# Mutating an antibody Fv against a Legionella Sel1 repeat protein

The target was a Sel1 repeat family protein from Legionella, possibly one domain of it (residues unprefixed): MSIKIHQKELKFANDKVIMNYPKGKEYTYKDSCSLDFILYAEELFYGERYQESFKYLSIFYQSSNGSGIPQFELGYMYSTGKGVPQNYKLAIDWYMKSCSSSNNASAQYNLGIMYMKGHGVLQNNTIAHALFNLASANGVEDAAKLRDAIANKMTREQIEKAQTLASNWLKKWPIDLSN

Starting Fv (heavy chain H:, light chain L:, each numbered sequentially): VH: QVQLVQSGAEVKKPGSSVKVSCKASGGSLRNSLVSWVRQAPGQGLEWMGWILVSYGKANYAQKFQGRVIITADESSNTAYMELNSLKSEDTAVYYCAKGSYIYGGEPLRNSRSALGIWGQGTMVTVSS VL: DIVLTQTPLSLPVSLGDQASISCRSSQSLLSSDGNTNLHWYLQKPGQSPKLLIYKVSNRASGVPDRFSGSGSGTDFTLKISRVEAEDLGVYFCSQRGPKFRTTFGAGTKLELK

A model of the two together, with the target as the first chain:
Amino acid sequence: MSIKIHQKELKFANDKVIMNYPKGKEYTYKDSCSLDFILYAEELFYGERYQESFKYLSIFYQSSNGSGIPQFELGYMYSTGKGVPQNYKLAIDWYMKSCSSSNNASAQYNLGIMYMKGHGVLQNNTIAHALFNLASANGVEDAAKLRDAIANKMTREQIEKAQTLASNWLKKWPIDLSN
Amino acid sequence: QVQLVQSGAEVKKPGSSVKVSCKASGGSLRNSLVSWVRQAPGQGLEWMGWILVSYGKANYAQKFQGRVIITADESSNTAYMELNSLKSEDTAVYYCAKGSYIYGGEPLRNSRSALGIWGQGTMVTVSS
Amino acid sequence: DIVLTQTPLSLPVSLGDQASISCRSSQSLLSSDGNTNLHWYLQKPGQSPKLLIYKVSNRASGVPDRFSGSGSGTDFTLKISRVEAEDLGVYFCSQRGPKFRTTFGAGTKLELK
């Protein structure tokens, strides 16, 4: 239950978190305790308190030890409009940051959905297939089902290109998918 | 597909420790929350704790706090559970498990709620 | 911690019967956006648990449509419309709450009469 943490007043000032109990102490994404705020933000996110989670994630996402999880969660909130106004362009940017930091499989999958549907990007089955293939290799087992479903709408040449993209991305991310 | 393969069965004496490994294949544990669950003979399932692998942070059920240590090694793609000061009531099958990504064509929120991927289990027998 | 109470603990059946298993939580599992992280697992003899139903009513991949889940708040039900031999085993309900802490019901053994 996150109520116990909330009983301490947390204030935000100029990209800092000020904890007034037991005493006023400023925190930034560089502080040694910043990971505790990320874990608290993930508790808030899991508990679907998205606006509150966003406050911590937007400040502390760099303190995730390259996990890409906060960036994925920010992407999710922007893509769905939970806690923030929906914004597909920002969602893509955050998912791309998540992919860049850690080969985050959930971000690869969700970015694949955005390319499959043309949300915030020009619809592109080749990129979607490659992202689903990569996400499957990185542990999103159901991504293979979407990969195979979308392959039914693709030429053999497109599938071969998508497979080459996924292989390259598995070796070396990041790449620029914006254009 | 992601698979979790655990170390083999162990027979231990009271007062000793056991460390069970859980190696993943077909996907990285880096972004996973790996949970440990045990089942004593003829009994139900009992959650012991989890580790968020990328953060190196574990959380334990109160019953096991102070006796259990959950760790992970990203380079070997392996999670570990160590249980200390073993007693006969610690005789159980020990499972590692992680969330699965649930198909629906909708954006994933996270995979940490439902445990869709389970290791085969490791029998630990504590007897004199 | 949230307590899950399953009834019955043992459910003898004949093949082809309908079966119904109850799970009651000590507090509401409904989140503010309408989601409920109440899941069902089947453990067949000698096997690891296997996810059957997630979020009350959603069948996991490969689960036959004779399995259905329902409920809200504190009261949840798993139904099997026509029991088959492969359905025998122990059924557990489970919840995962804040800080990803997990509890399980005690289990319901589905067995032949």

Every structure and binding outcome here was computed, and nothing was measured.

## The third CDR loops and their neighbors

Round 1 tried L:Gly97Tyr in CDR-L3, and predicted affinity was essentially unchanged. Neither residue kept a steady contact with the target, so the added ring apparently had little to offer. The starting design remained the parent.

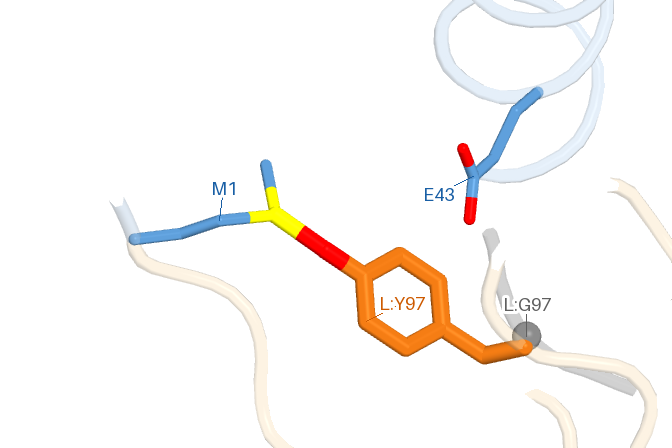
L:Gly97Tyr with target Met1 and Glu43, the old binder overlaid on the new pose (old side chain gray, new orange, target blue). Dashes in these pictures mark polar contacts in a single prediction; the text goes by what most predictions agree on, which may be fewer bonds.

Round 2 combined H:Tyr55Trp in CDR-H2 with H:Leu108Thr in CDR-H3 and came out far behind in the prediction. H:Tyr55 had rested against Ile38 and Ser67, while H:Leu108 had contacted Ser106, Tyr109 and Val140 and hydrogen-bonded to Asn110 through its backbone. The variant could not be placed reliably, so neither the bulkier ring nor the polar threonine could be singled out.

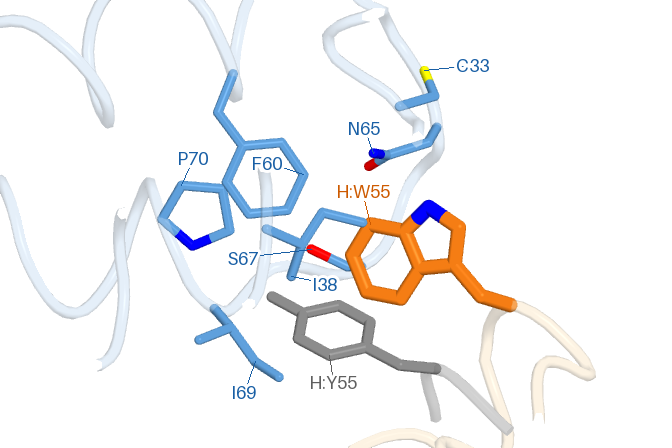
H:Tyr55Trp with target residues including Ile38, Ser67 and Ile69.

In round 3, H:Pro107Phe and H:Leu108Val in CDR-H3 raised predicted affinity sharply. The proline had reached only Tyr76 and Asn110, whereas phenylalanine added Ser79, Thr80, Ile113 and Met114. Valine gave up Val140 but kept leucine's other contacts. Elsewhere, H:Glu106 gained a hydrogen bond to His119, and L:Lys55 a salt bridge to Glu48. Filling a partly hydrophobic pocket with the ring plausibly helped, though the mutations were not separated. This became the parent.

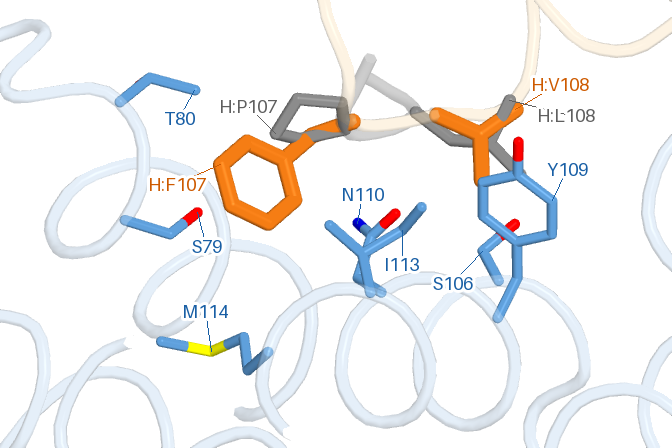
H:Pro107Phe and H:Leu108Val with target Ser79, Thr80, Ser106, Tyr109, Asn110, Ile113 and Met114.

Round 4 paired H:Phe107Met with H:Asn110Phe in the same loop and was inferior by the score. Methionine missed Ser79 and Met114, and H:Phe110 traded a hydrogen bond to Ser106 for a glancing touch on Tyr46. The H:Glu106 bond to His119 also disappeared. A flexible chain may have filled the pocket less well than a ring, but either mutation could have contributed.

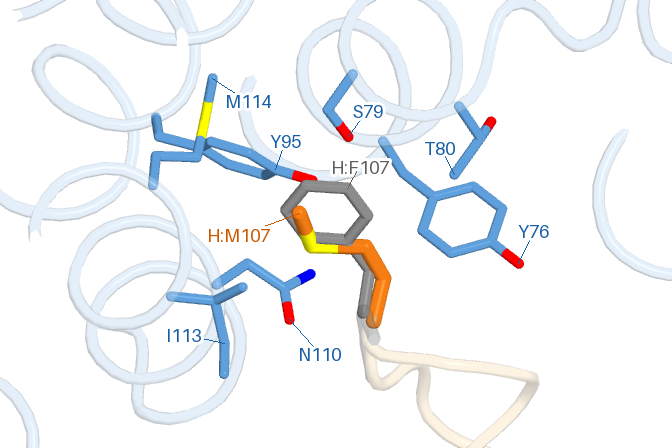
H:Phe107Met with target residues including Tyr76, Ser79, Thr80, Ile113 and Met114.

With H:Arg30Ile in CDR-H1 and H:Phe107Asn, round 5 saw predicted affinity fall steeply. The arginine had contacted Ser102 and hydrogen-bonded to the Gly66 backbone, a bond isoleucine's side chain cannot make. Asparagine is smaller and more polar than the ring it replaced. No trustworthy pose emerged to show which change mattered.

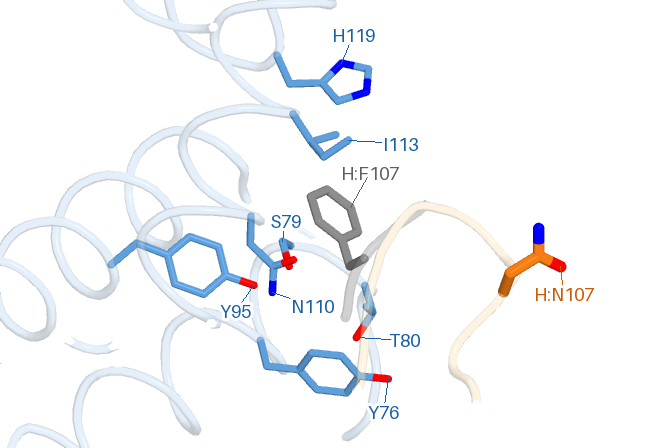
H:Phe107Asn overlaid on the parent's pose, with target residues including Tyr76, Thr80 and Ile113.

## CDR-L1 beside Gly47 to Arg49

Round 6 introduced L:Asp33Gly and L:Asn35Ser, which together were expected to enhance affinity. The aspartate had lain against Arg49, and glycine only brushed Gly47, Glu48 and Arg49. L:Asn35 had grazed Gly47 and Glu48, whereas the shorter serine hydrogen-bonded to the Gly47 backbone. That bond may have helped, as may removing an acid that sat close to Glu48 in the starting design. Both mutations entered the parent.

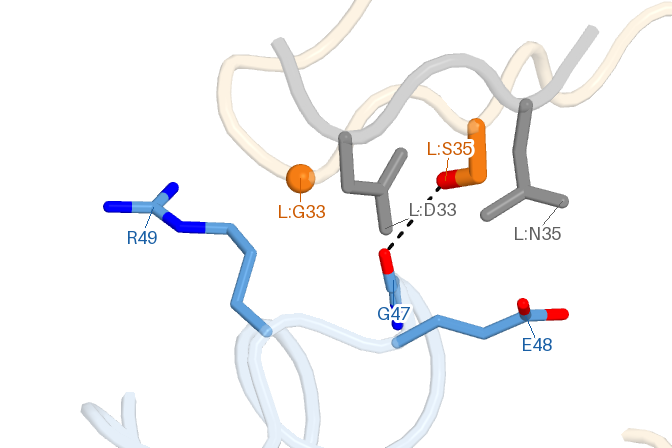
L:Asp33Gly and L:Asn35Ser with target Gly47, Glu48 and Arg49.

## The heavy-chain loops

H:Gly104Asp, alone in CDR-H3 in round 7, came out ahead in the prediction. Glycine had made no lasting contact, but aspartate formed a salt bridge with Lys82 and a hydrogen bond with Tyr76. H:Tyr103 also gained a hydrogen bond to Asp142, while H:Phe107 lost Tyr76. A carboxylate meeting both a positive charge and a hydroxyl donor likely explained the gain, and the mutation was carried forward.

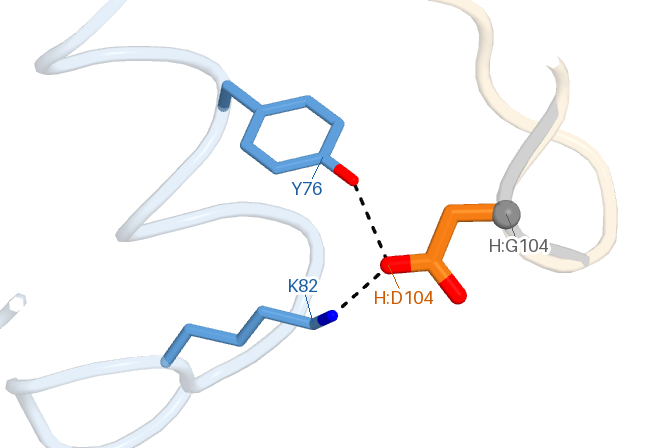
H:Gly104Asp with target Tyr76 and Lys82.

Round 8 made H:Ser28Gln in CDR-H1 and H:Ser54Asn in CDR-H2, leaving predicted affinity about level. H:Ser28 had hardly reached Asn138, whereas glutamine settled against it with side-chain and backbone hydrogen bonds. Position 54 lost its contact with Ser67. The effects may have cancelled, or both may have been small, and the parent stayed.

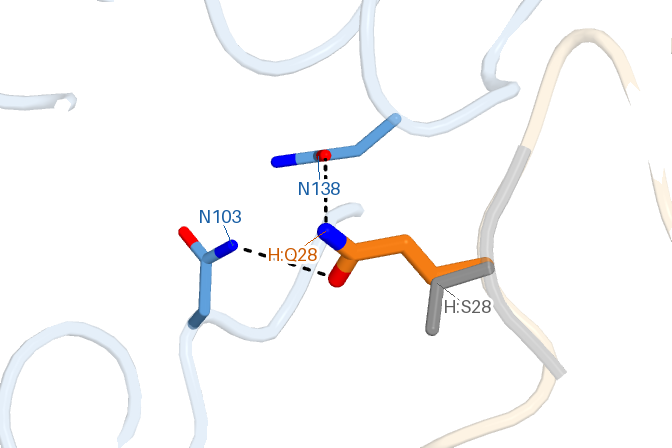
H:Ser28Gln with target Asn103 and Asn138.

Predicted affinity fell in round 9 with H:Phe107Lys. Lysine retained Thr80 and Asn110 but lost Ser79, Ile113 and Met114. The bonds from H:Glu106 to His119 and from H:Asn110 to Ser106 went too. As a single mutation, this was the cleanest evidence that the pocket preferred a hydrophobic ring to a flexible, charged chain.

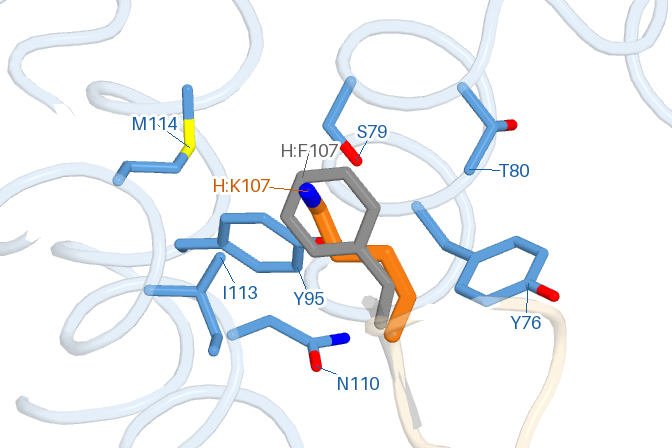
H:Phe107Lys with target residues including Ser79, Thr80, Asn110, Ile113 and Met114.

## Around Glu42 and Asp142

Round 10 tested H:Arg112Trp in CDR-H3 with L:Lys99Arg in CDR-L3, and the prediction showed a near tie. H:Arg112 had formed a salt bridge with Glu42 and leaned on Tyr46. Tryptophan lay against both, plus Ile69, without the charge pairing. L:Arg99 kept lysine's backbone hydrogen bond to Glu43 and added a salt bridge to Asp36. These gains perhaps offset the lost bridge, and neither mutation was kept.

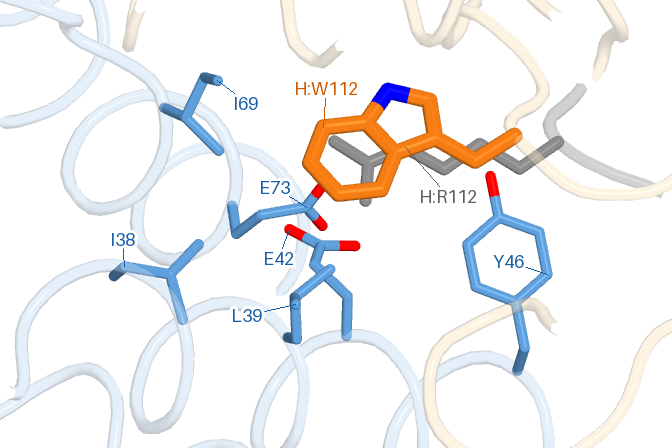
H:Arg112Trp with target residues including Glu42, Tyr46 and Ile69.

Round 11's H:Tyr103Asp, in CDR-H3, was expected to reduce affinity. Tyrosine had contacted Tyr109 and Asp142 and hydrogen-bonded to the latter, while aspartate held no stable contact. It was probably too short to reach Tyr109, and its charge suited the acidic Asp142 poorly.

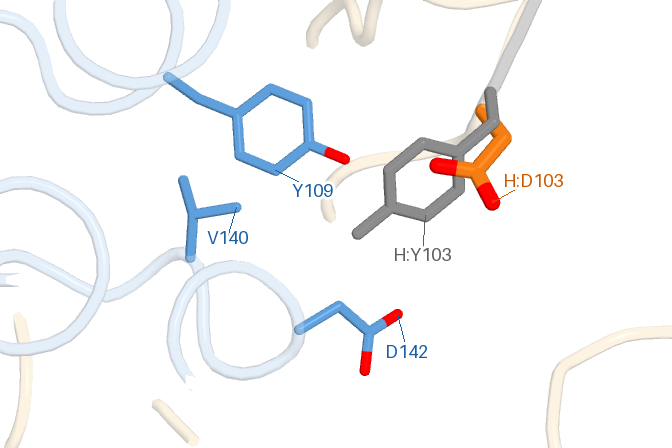
H:Tyr103Asp with target Tyr109, Val140 and Asp142.

## The light-chain loops and the heavy-chain contacts

Round 12 brought L:Gly33Leu in CDR-L1 and L:Phe100Met in CDR-L3, and the pair finished behind the parent in the prediction. Leucine pressed on Arg49, which glycine had only skimmed, but the hydrogen bonds from L:Ser31 and L:Ser35 to Gly47 and from L:Ser32 to Arg49 vanished. Methionine lost phenylalanine's contacts with Glu43 and Tyr46. Extra bulk may have displaced CDR-L1, though losing the ring was an equally plausible cause.

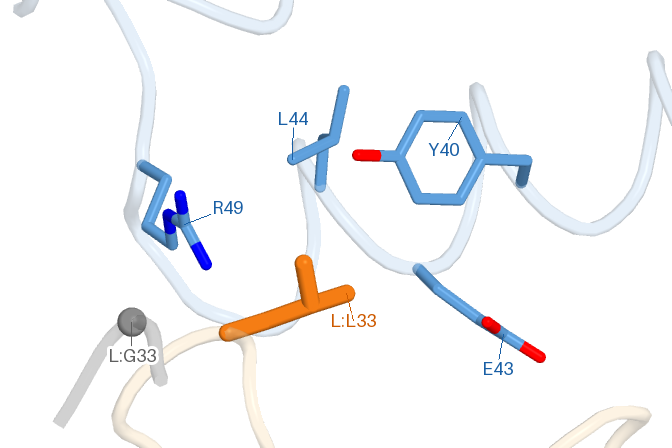
L:Gly33Leu with target Tyr40, Glu43, Leu44 and Arg49, the old binder overlaid on the new pose.

In round 13, H:Asn31Leu in CDR-H1 and L:Ser31Arg in CDR-L1 hardly moved predicted affinity. Leucine extended asparagine's Ile69 contact to Gly68, Ser102 and Asn104, and H:Tyr101 gained hydrogen bonds to Asp142. Arginine lost serine's bond to the Gly47 backbone and found no regular partner. The heavy chain possibly gained what the light chain lost, and the parent was retained.

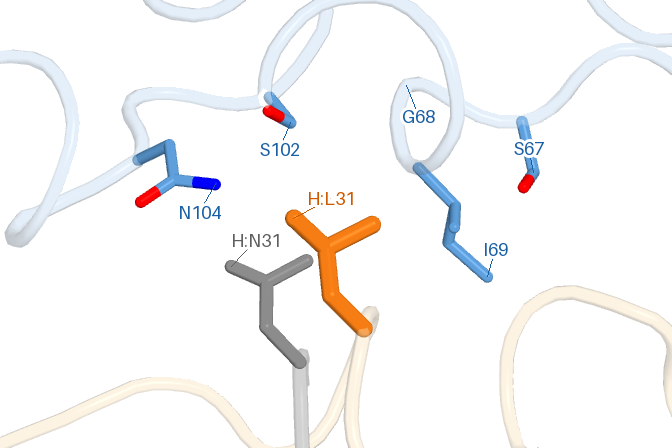
H:Asn31Leu with target Ser67, Gly68, Ile69, Ser102 and Asn104.

H:Phe107Asp with L:Gly33Ala, in round 14, proved inferior by the score. Aspartate hydrogen-bonded to Ser79 and touched Tyr76, Thr80 and Asn110, but abandoned Ile113 and Met114. Alanine, like glycine, only grazed the target. H:Glu106, H:Asn110 and L:Ser31 lost their hydrogen bonds. The result fitted a pocket that wanted hydrophobic bulk, although alanine's share was unknown.

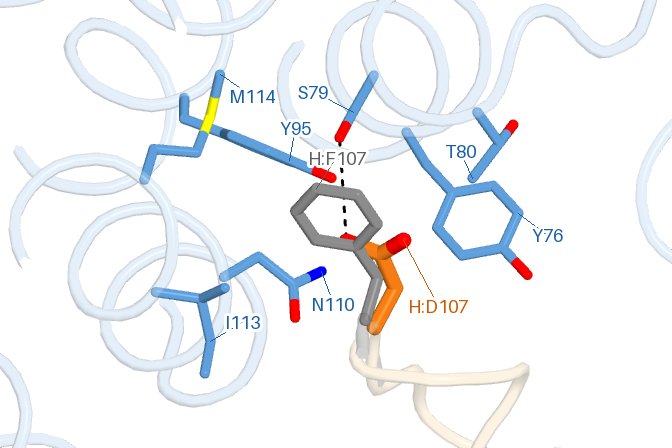
H:Phe107Asp with target residues including Tyr76, Ser79, Thr80, Ile113 and Met114.

Round 15 tried H:Asn110Gly in CDR-H3, with no clear change in predicted affinity. Glycine lost the hydrogen bond to Ser106 and just skimmed Phe72, while H:Phe107 regained Tyr76. The asparagine's bond therefore seemed dispensable, and the parent stood.

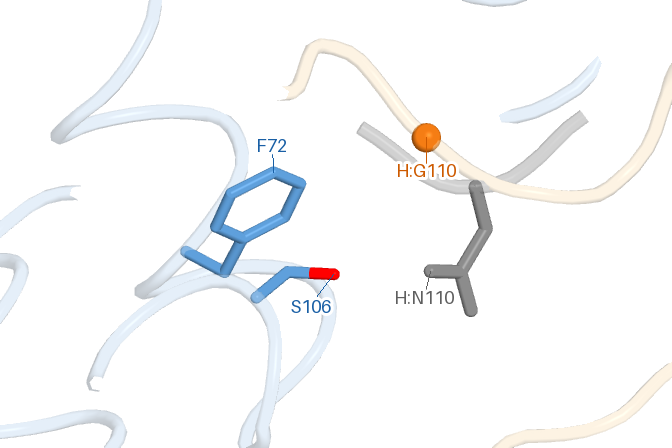
H:Asn110Gly with target Phe72 and Ser106.

## The whole interface

The best design came from round 7 and carried H:Gly104Asp, H:Pro107Phe, H:Leu108Val, L:Asp33Gly and L:Asn35Ser. It came out far ahead of the start in the prediction, with a confidently modelled interface.

Its sequence: VH: QVQLVQSGAEVKKPGSSVKVSCKASGGSLRNSLVSWVRQAPGQGLEWMGWILVSYGKANYAQKFQGRVIITADESSNTAYMELNSLKSEDTAVYYCAKGSYIYDGEFVRNSRSALGIWGQGTMVTVSS VL: DIVLTQTPLSLPVSLGDQASISCRSSQSLLSSGGSTNLHWYLQKPGQSPKLLIYKVSNRASGVPDRFSGSGSGTDFTLKISRVEAEDLGVYFCSQRGPKFRTTFGAGTKLELK

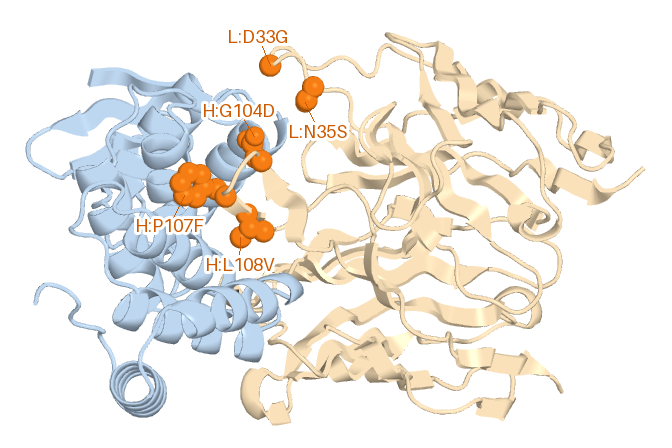
The final complex, with the target pale blue, the binder pale orange and side chains that differ from the start as orange spheres.

The predictions favored an interface centered on CDR-H3: a hydrophobic ring at H:107 against Ile113 and Met114, an acid at H:104 facing Lys82 and Tyr76, and tyrosine at H:103 beside Tyr109 and Asp142. Valine suited H:108, while H:110 tolerated glycine.

On the light chain, they favored small CDR-L1 residues, with glycine at L:33 and serines bonding to Gly47 and Arg49. H:Arg30, H:Tyr55 and L:Phe100 looked worth keeping, though each was changed only in a pair. The changes to avoid were charged or small polar residues at H:107, an acid at H:103 and, less certainly, bulk at L:33. New contacts gave no predicted benefit in several designs that also gave up existing ones.